Researcher: A helical methionine, flexible and oily, stands out at this site on a carrier domain-containing protein from Alphaproteobacteria.

The target sequence is: MPRLTTRLDVIREICHHLAPYQAGERPIIGATVIAKDLTIDSLAIMDMVMELEDRFDVSIPMNVVAEIHTVDQLADTILDLRAKR

The starting binder, a nanobody, is: AVQLQASGGGFVQPGGSLRLSCAASGFNFGDFLLGWFRQAPGKEREFVSYIYVRRDRTYYEDSVKGRFTISRDNSKNTVYLQMNSLRAEDTATYYCAAIPLVIRDGRLYQKIYWGQGTQVTVSS

Folding the sequences together gives this model.
Amino acid sequence: MPRLTTRLDVIREICHHLAPYQAGERPIIGATVIAKDLTIDSLAIMDMVMELEDRFDVSIPMNVVAEIHTVDQLADTILDLRAKR
Amino acid sequence: AVQLQASGGGFVQPGGSLRLSCAASGFNFGDFLLGWFRQAPGKEREFVSYIYVRRDRTYYEDSVKGRFTISRDNSKNTVYLQMNSLRAEDTATYYCAAIPLVIRDGRLYQKIYWGQGTQVTVSS
């Protein structure tokens, strides 16, 4: 099975997980600041990160998770970790 | 208050095994990453292993994968580190840690609560 992963694939998956936490009518986009712009708490962020690790077959160190602020940053982190596999 | 009590250190020959325990209190056991760091003399404290109890998800530093196993007992609020195939470079003070992620002012922060250390010495 081909293991092609595009940046758009990653962003779509992140936005799918974040959709329940949308604040008002604002769309969730790459520039969305996860902890600021959404109604999500830290436990839900950790749960999402672990689901993304499973989906994209990566391991994201905790200190790296703590430096991530936007959807774009999370997507770029996942892509970087996949490239290093 | 967050309290972490590490135990189980000792002296062991290369190739031997030890099991560390960390009894935790003062927080919801399932809400934090719990685990272990170690510090050899003259070196910085380094990550060894975590478990996220809520999802039973484990993480290991590369040099200990396959040799160390982290586990938990929810009834005792305790995490364990089973250390097999021990080597001289595993000699260090081992610290139990509880690591919540917190949101403050719209930003995600890592806090680390440290337990006291337990000495592991691997020597022939």

Modeller: That is target Met62, which binder Leu33 touches. All structures and outcomes here are computed, not measured. Numbering runs sequentially along each chain, without an antibody scheme. Replacements are always in the binder, and each candidate is compared with the reference, the best design so far.

Researcher: Does R55G in CDR2 make the binder less effective?

Modeller: Yes, far less effective, the model predicts. Arg55 lies against target Asp47 and Met50 and forms a salt bridge with Glu51. Glycine offers neither charge nor bulk, which may explain why no reliable pose emerges.

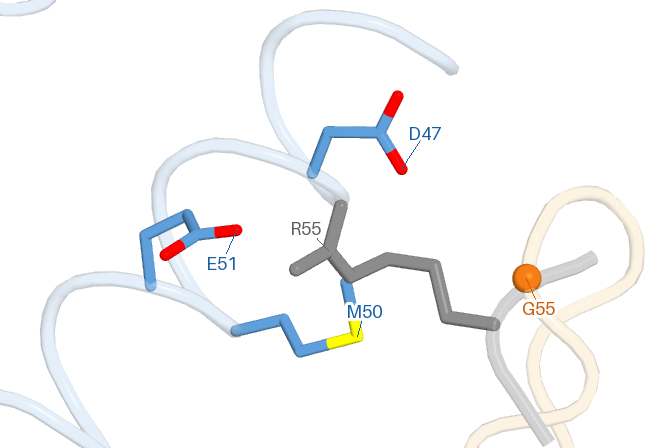
R55G beside target Asp47, Met50 and Glu51, with the old side chain gray, the new residue orange and target residues blue. These views use one predicted model apiece and draw its polar contacts as dashes; the text counts only contacts that most of the models share.

Researcher: What happens to binding with D105G and Q110F in CDR3?

Modeller: Predicted binding improves greatly, making this the reference. Gln110 touches only target Met62, whereas phenylalanine also reaches Met46, Val65 and Ala66. Binder Tyr50 and Ile99 join in against target Met62 as binder Leu101 leaves it. The ring plausibly suits this nonpolar patch. Position 105 makes no lasting contact either way, but neither replacement is isolated.

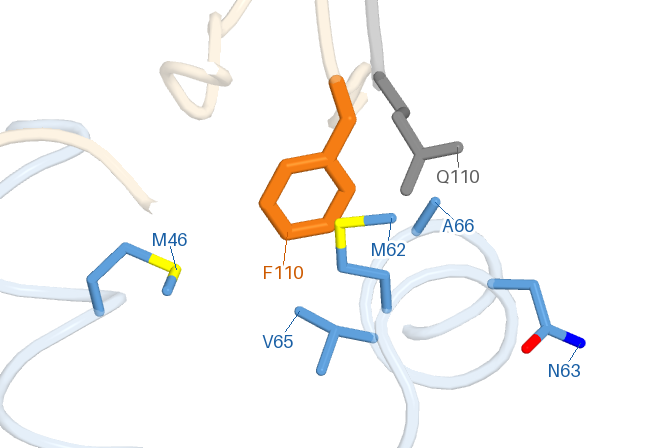
Q110F among target Met46, Met62, Val65 and Ala66.

Researcher: With R54N and I103L, should we expect improvement?

Modeller: No, expect a steep decline, with no dependable pose. In the reference, Arg54 in CDR2 pairs with target Asp47, while Ile103 in CDR3 fits against target Ala35, Asp41, Ser42 and Ile45. Lost charge, altered branching or both could be responsible.

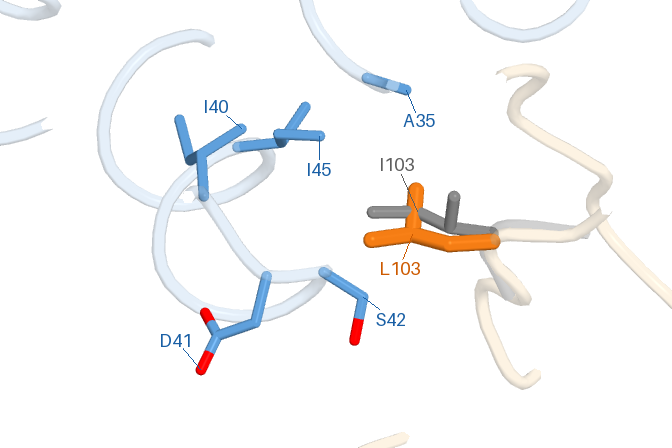
I103L near target Ala35, Asp41, Ser42 and Ile45.

Researcher: Is L33M in CDR1 worth pursuing?

Modeller: No, it is predicted to bind worse. Both side chains touch target Met46 and Met62, so the contacts leave the decline unexplained.

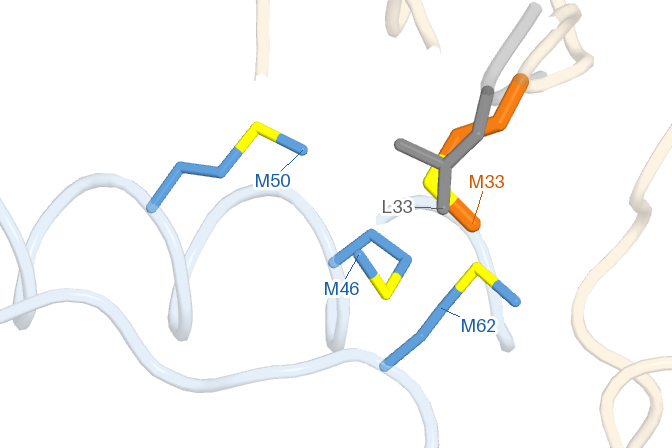
L33M beside target Met46, Met50 and Met62.

Researcher: How do D31N, R57Y and G106M, one in each CDR, alter recognition?

Modeller: Modelled recognition worsens sharply, and the binder cannot be placed reliably. Tyrosine cannot reproduce Arg57's salt bridges to target Glu53 and Asp54, a possible cause. However, Asp31 touches target Leu43 and Gly106 grazes the target's loops, so those replacements may matter too.

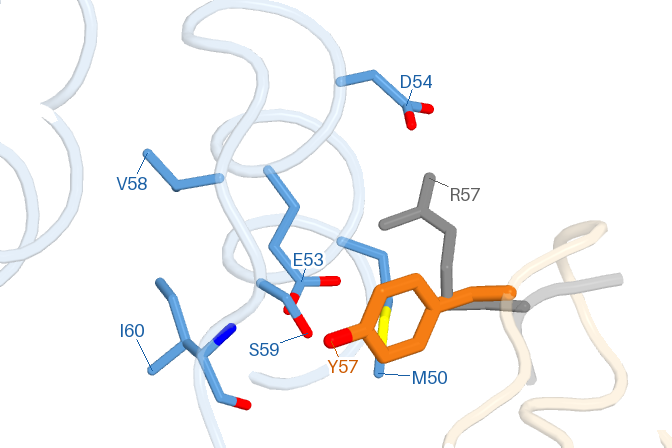
R57Y laid onto the reference pose, near target Met50, Glu53 and Asp54.

Researcher: Does I103V render the binder less effective?

Modeller: Yes, less effective in the prediction. Valine, one carbon shorter, keeps target Ala35 but loses Asp41, Ser42 and Ile45, suggesting that isoleucine's reach matters.

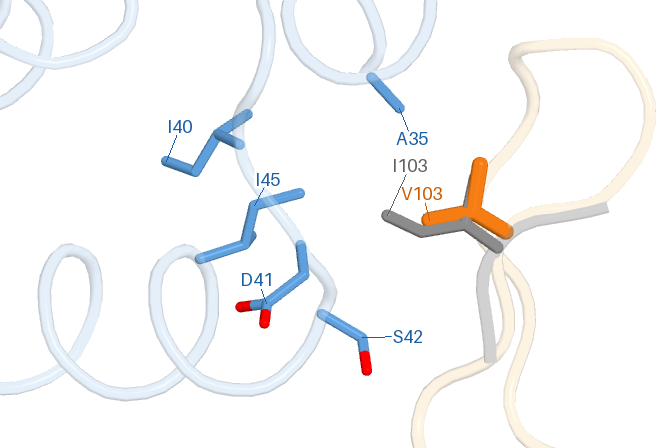
I103V near target Ala35, Asp41, Ser42 and Ile45.

Researcher: What happens if we go with G30R in CDR1?

Modeller: Computed binding improves, and this becomes the reference. Neither residue touches the target consistently, so direct contacts offer no explanation.

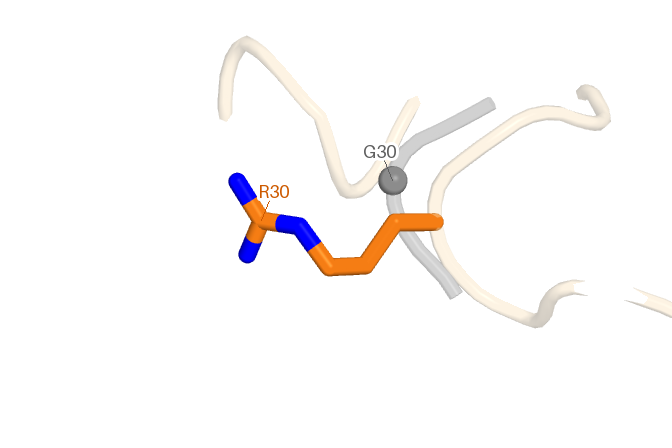
G30R, with no target residue close enough to draw.

Researcher: Should we expect improvement from D31N, L33A and V53P together?

Modeller: No, expect a large decline. Asn31 keeps target Leu43, but Ala33 loses target Met46, retaining only Met62. Binder Phe110 also loses Met46, which Pro53 in CDR2 merely brushes. Thinner packing there may contribute, though the replacements are confounded.

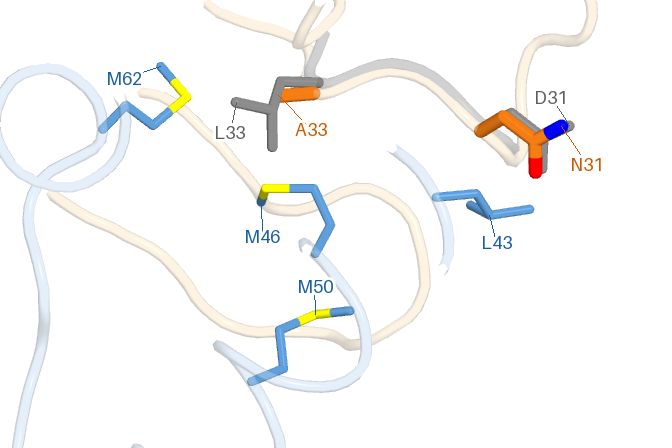
L33A and D31N with target Leu43, Met46, Met50 and Met62.

Researcher: Is V53P alone worth pursuing?

Modeller: No, its predicted binding is worse. Val53 has no stable contact, and proline only grazes target Met50. Despite some new contacts, binder Leu33, Arg54 and Arg57 lose packing against target Met46, Asp47 and Met50 respectively. Proline's rigid backbone may displace its neighbours.

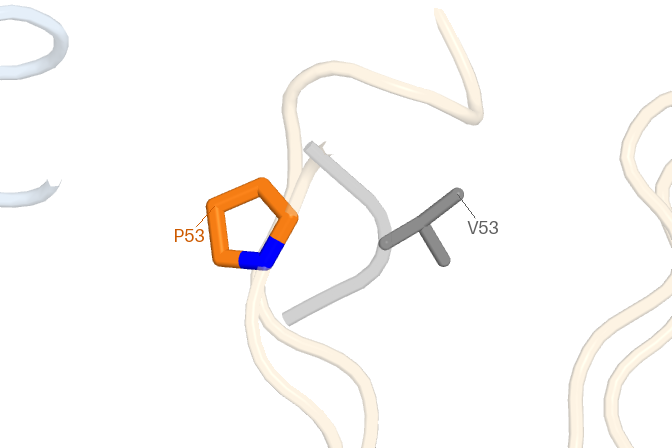
V53P with the old binder laid onto the new pose and no target residue close enough to draw.

Researcher: How does V53P with P100G in CDR3 alter recognition?

Modeller: Predicted recognition is far worse, without a trustworthy pose. Neither original residue steadily contacts the target, so stiffening one loop while loosening another may act through loop shape.

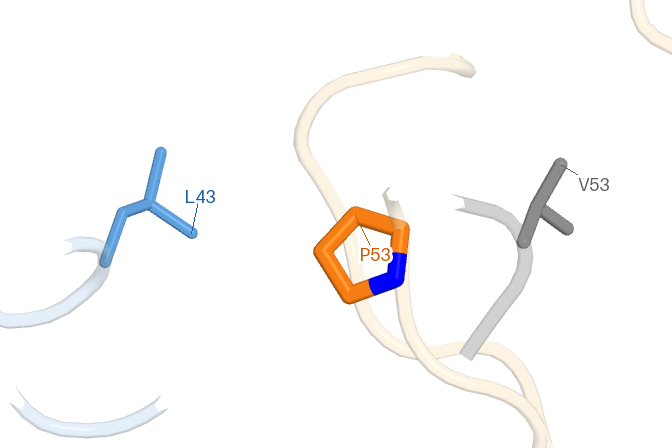
V53P with target Leu43.

Researcher: Do L33I, R54L and F110I make the binder less effective?

Modeller: Yes, much less effective in the model, which finds no convincing pose. Leu54 cannot form a salt bridge to target Asp47, and positions 33 and 110 both change shape where they meet target Met46 and Met62. Any of these could hurt.

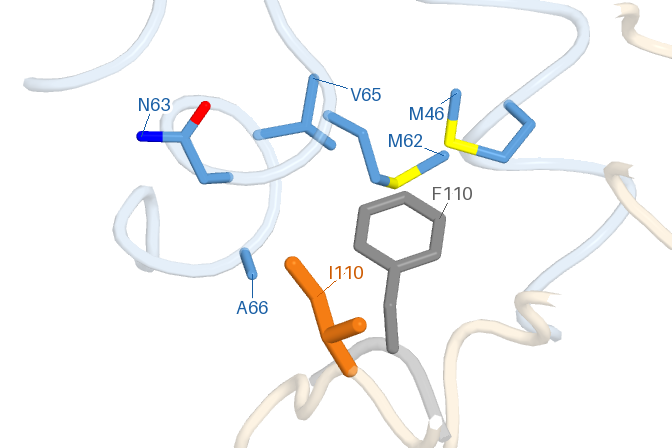
F110I among target Met46, Met62, Val65 and Ala66.

Researcher: What happens to binding with D31N, D56G and P100G?

Modeller: It is predicted to weaken. Asn31 still touches target Leu43, and positions 56 and 100 lack persistent contacts before and after. Binder Leu33 loses target Met62, although hydrogen bonds appear elsewhere. The glycines may leave CDR2 and CDR3 too flexible.

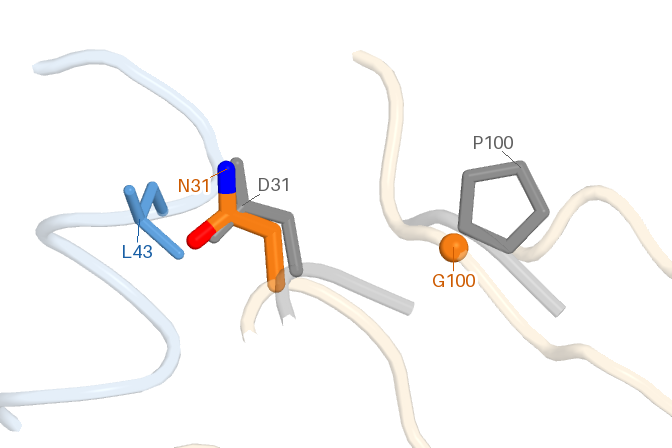
D31N and P100G with target Leu43.

Researcher: If we introduce D31N, Y59R and Y109F, should the binder improve?

Modeller: Yes, improvement is expected, and this becomes the reference. In CDR2, Tyr59 touches target Met50 and hydrogen-bonds to Glu53; arginine instead forms a salt bridge with that glutamate. Position 31 still meets target Leu43, and position 109 still skims target Ala66. Binder framework residue Phe47 gains target Met62, while some other contacts lapse. Charge pairing is a plausible cause, but it is not isolated.

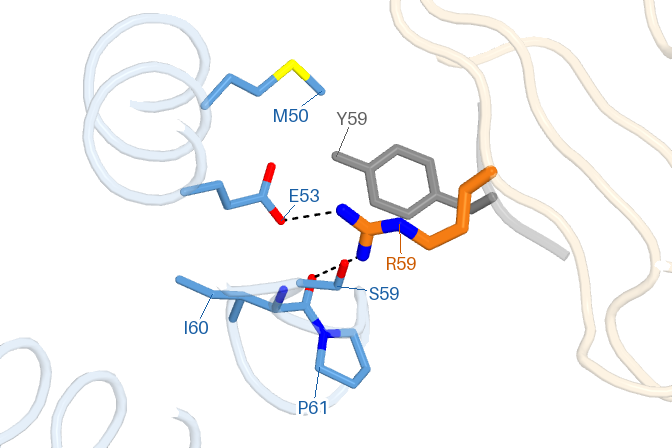
Y59R near target Met50 and Glu53.

Researcher: Is Y52I in CDR2 worth pursuing?

Modeller: No, it is predicted to bind far worse. Like tyrosine, isoleucine touches target Met46 and Met50, but binder Arg54 loses its salt bridge to target Asp47, and binder Leu33 loses target Met62. Tyrosine's shape may help position its neighbours.

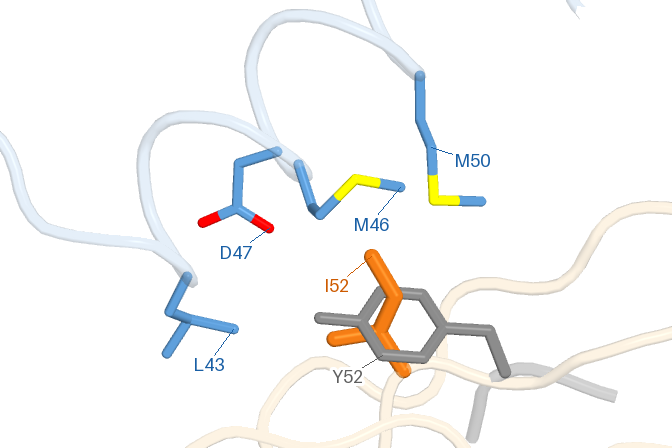
Y52I beside target Leu43, Met46, Asp47 and Met50.

Researcher: How do Y52W and F110M alter recognition?

Modeller: Computed recognition worsens greatly. Trp52 keeps target Met46 and Met50, adding Leu43 and a hydrogen bond to Asp47, while Met110 loses target Met46. Either tryptophan's bulk or the missing phenylalanine ring could outweigh the added contacts.

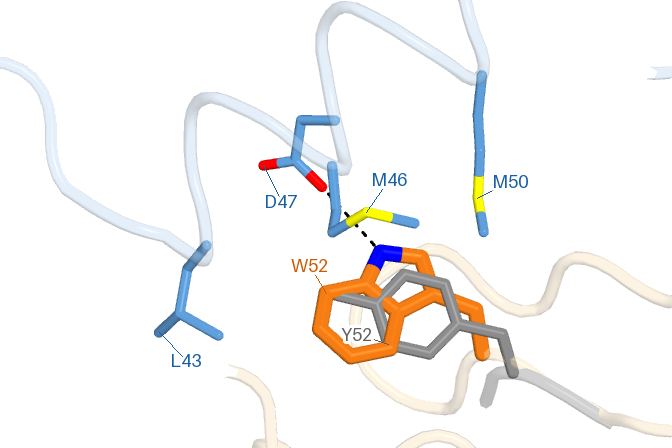
Y52W beside target Leu43, Met46, Asp47 and Met50.

Researcher: Does R57H render the binder less effective?

Modeller: Yes, weaker binding is predicted. Histidine still touches target Met50, but hydrogen bonds replace the salt bridges to Glu53 and Asp54. Being mostly neutral, it probably complements these acids less well.

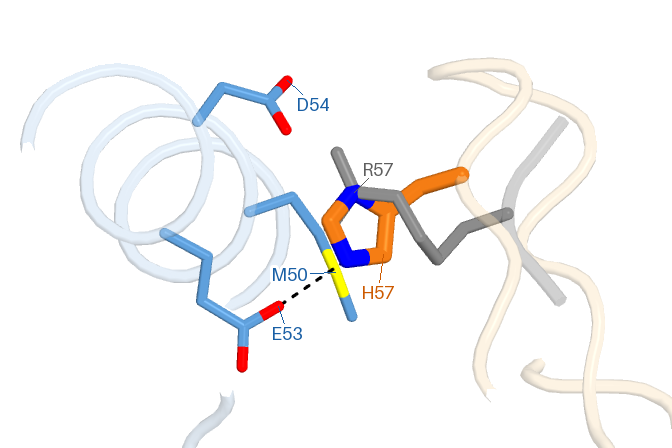
R57H near target Met50, Glu53 and Asp54.

Researcher: Which design comes out best overall?

Modeller: The one carrying G30R, D31N, Y59R, D105G, Y109F and Q110F. It is predicted to bind far better than the start, with a confidently modelled interface.

Its sequence is: AVQLQASGGGFVQPGGSLRLSCAASGFNFRNFLLGWFRQAPGKEREFVSYIYVRRDRTRYEDSVKGRFTISRDNSKNTVYLQMNSLRAEDTATYYCAAIPLVIRGGRLFFKIYWGQGTQVTVSS

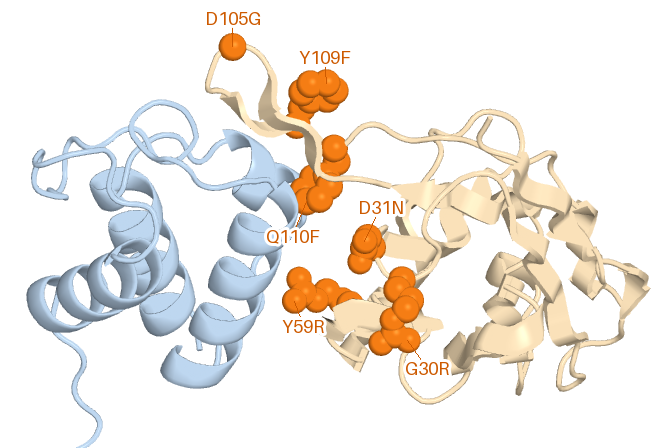
The final complex, target pale blue and binder pale orange, with side chains that differ from the start as orange spheres.

Researcher: What does this target want from a binder?

Modeller: The predictions favor positive charge facing its acidic helix: binder Arg54 pairs with target Asp47, Arg55 with Glu51, Arg57 with Glu53 and Asp54, and Arg59 with Glu53.

They also favor closely fitted hydrophobic side chains. Binder Phe110 covers target Met46, Met62 and Val65, Leu33 meets target Met62, and Tyr52 spans target Met46 and Met50. Binder Leu101 and Ile103 lie against target Ser42 and Ile45, with Leu101's backbone hydrogen-bonding to that serine.

They argue against neutralising those arginines, putting proline at binder position 53, or reshaping positions 33, 52 and 103, where even another hydrophobic side chain fares worse.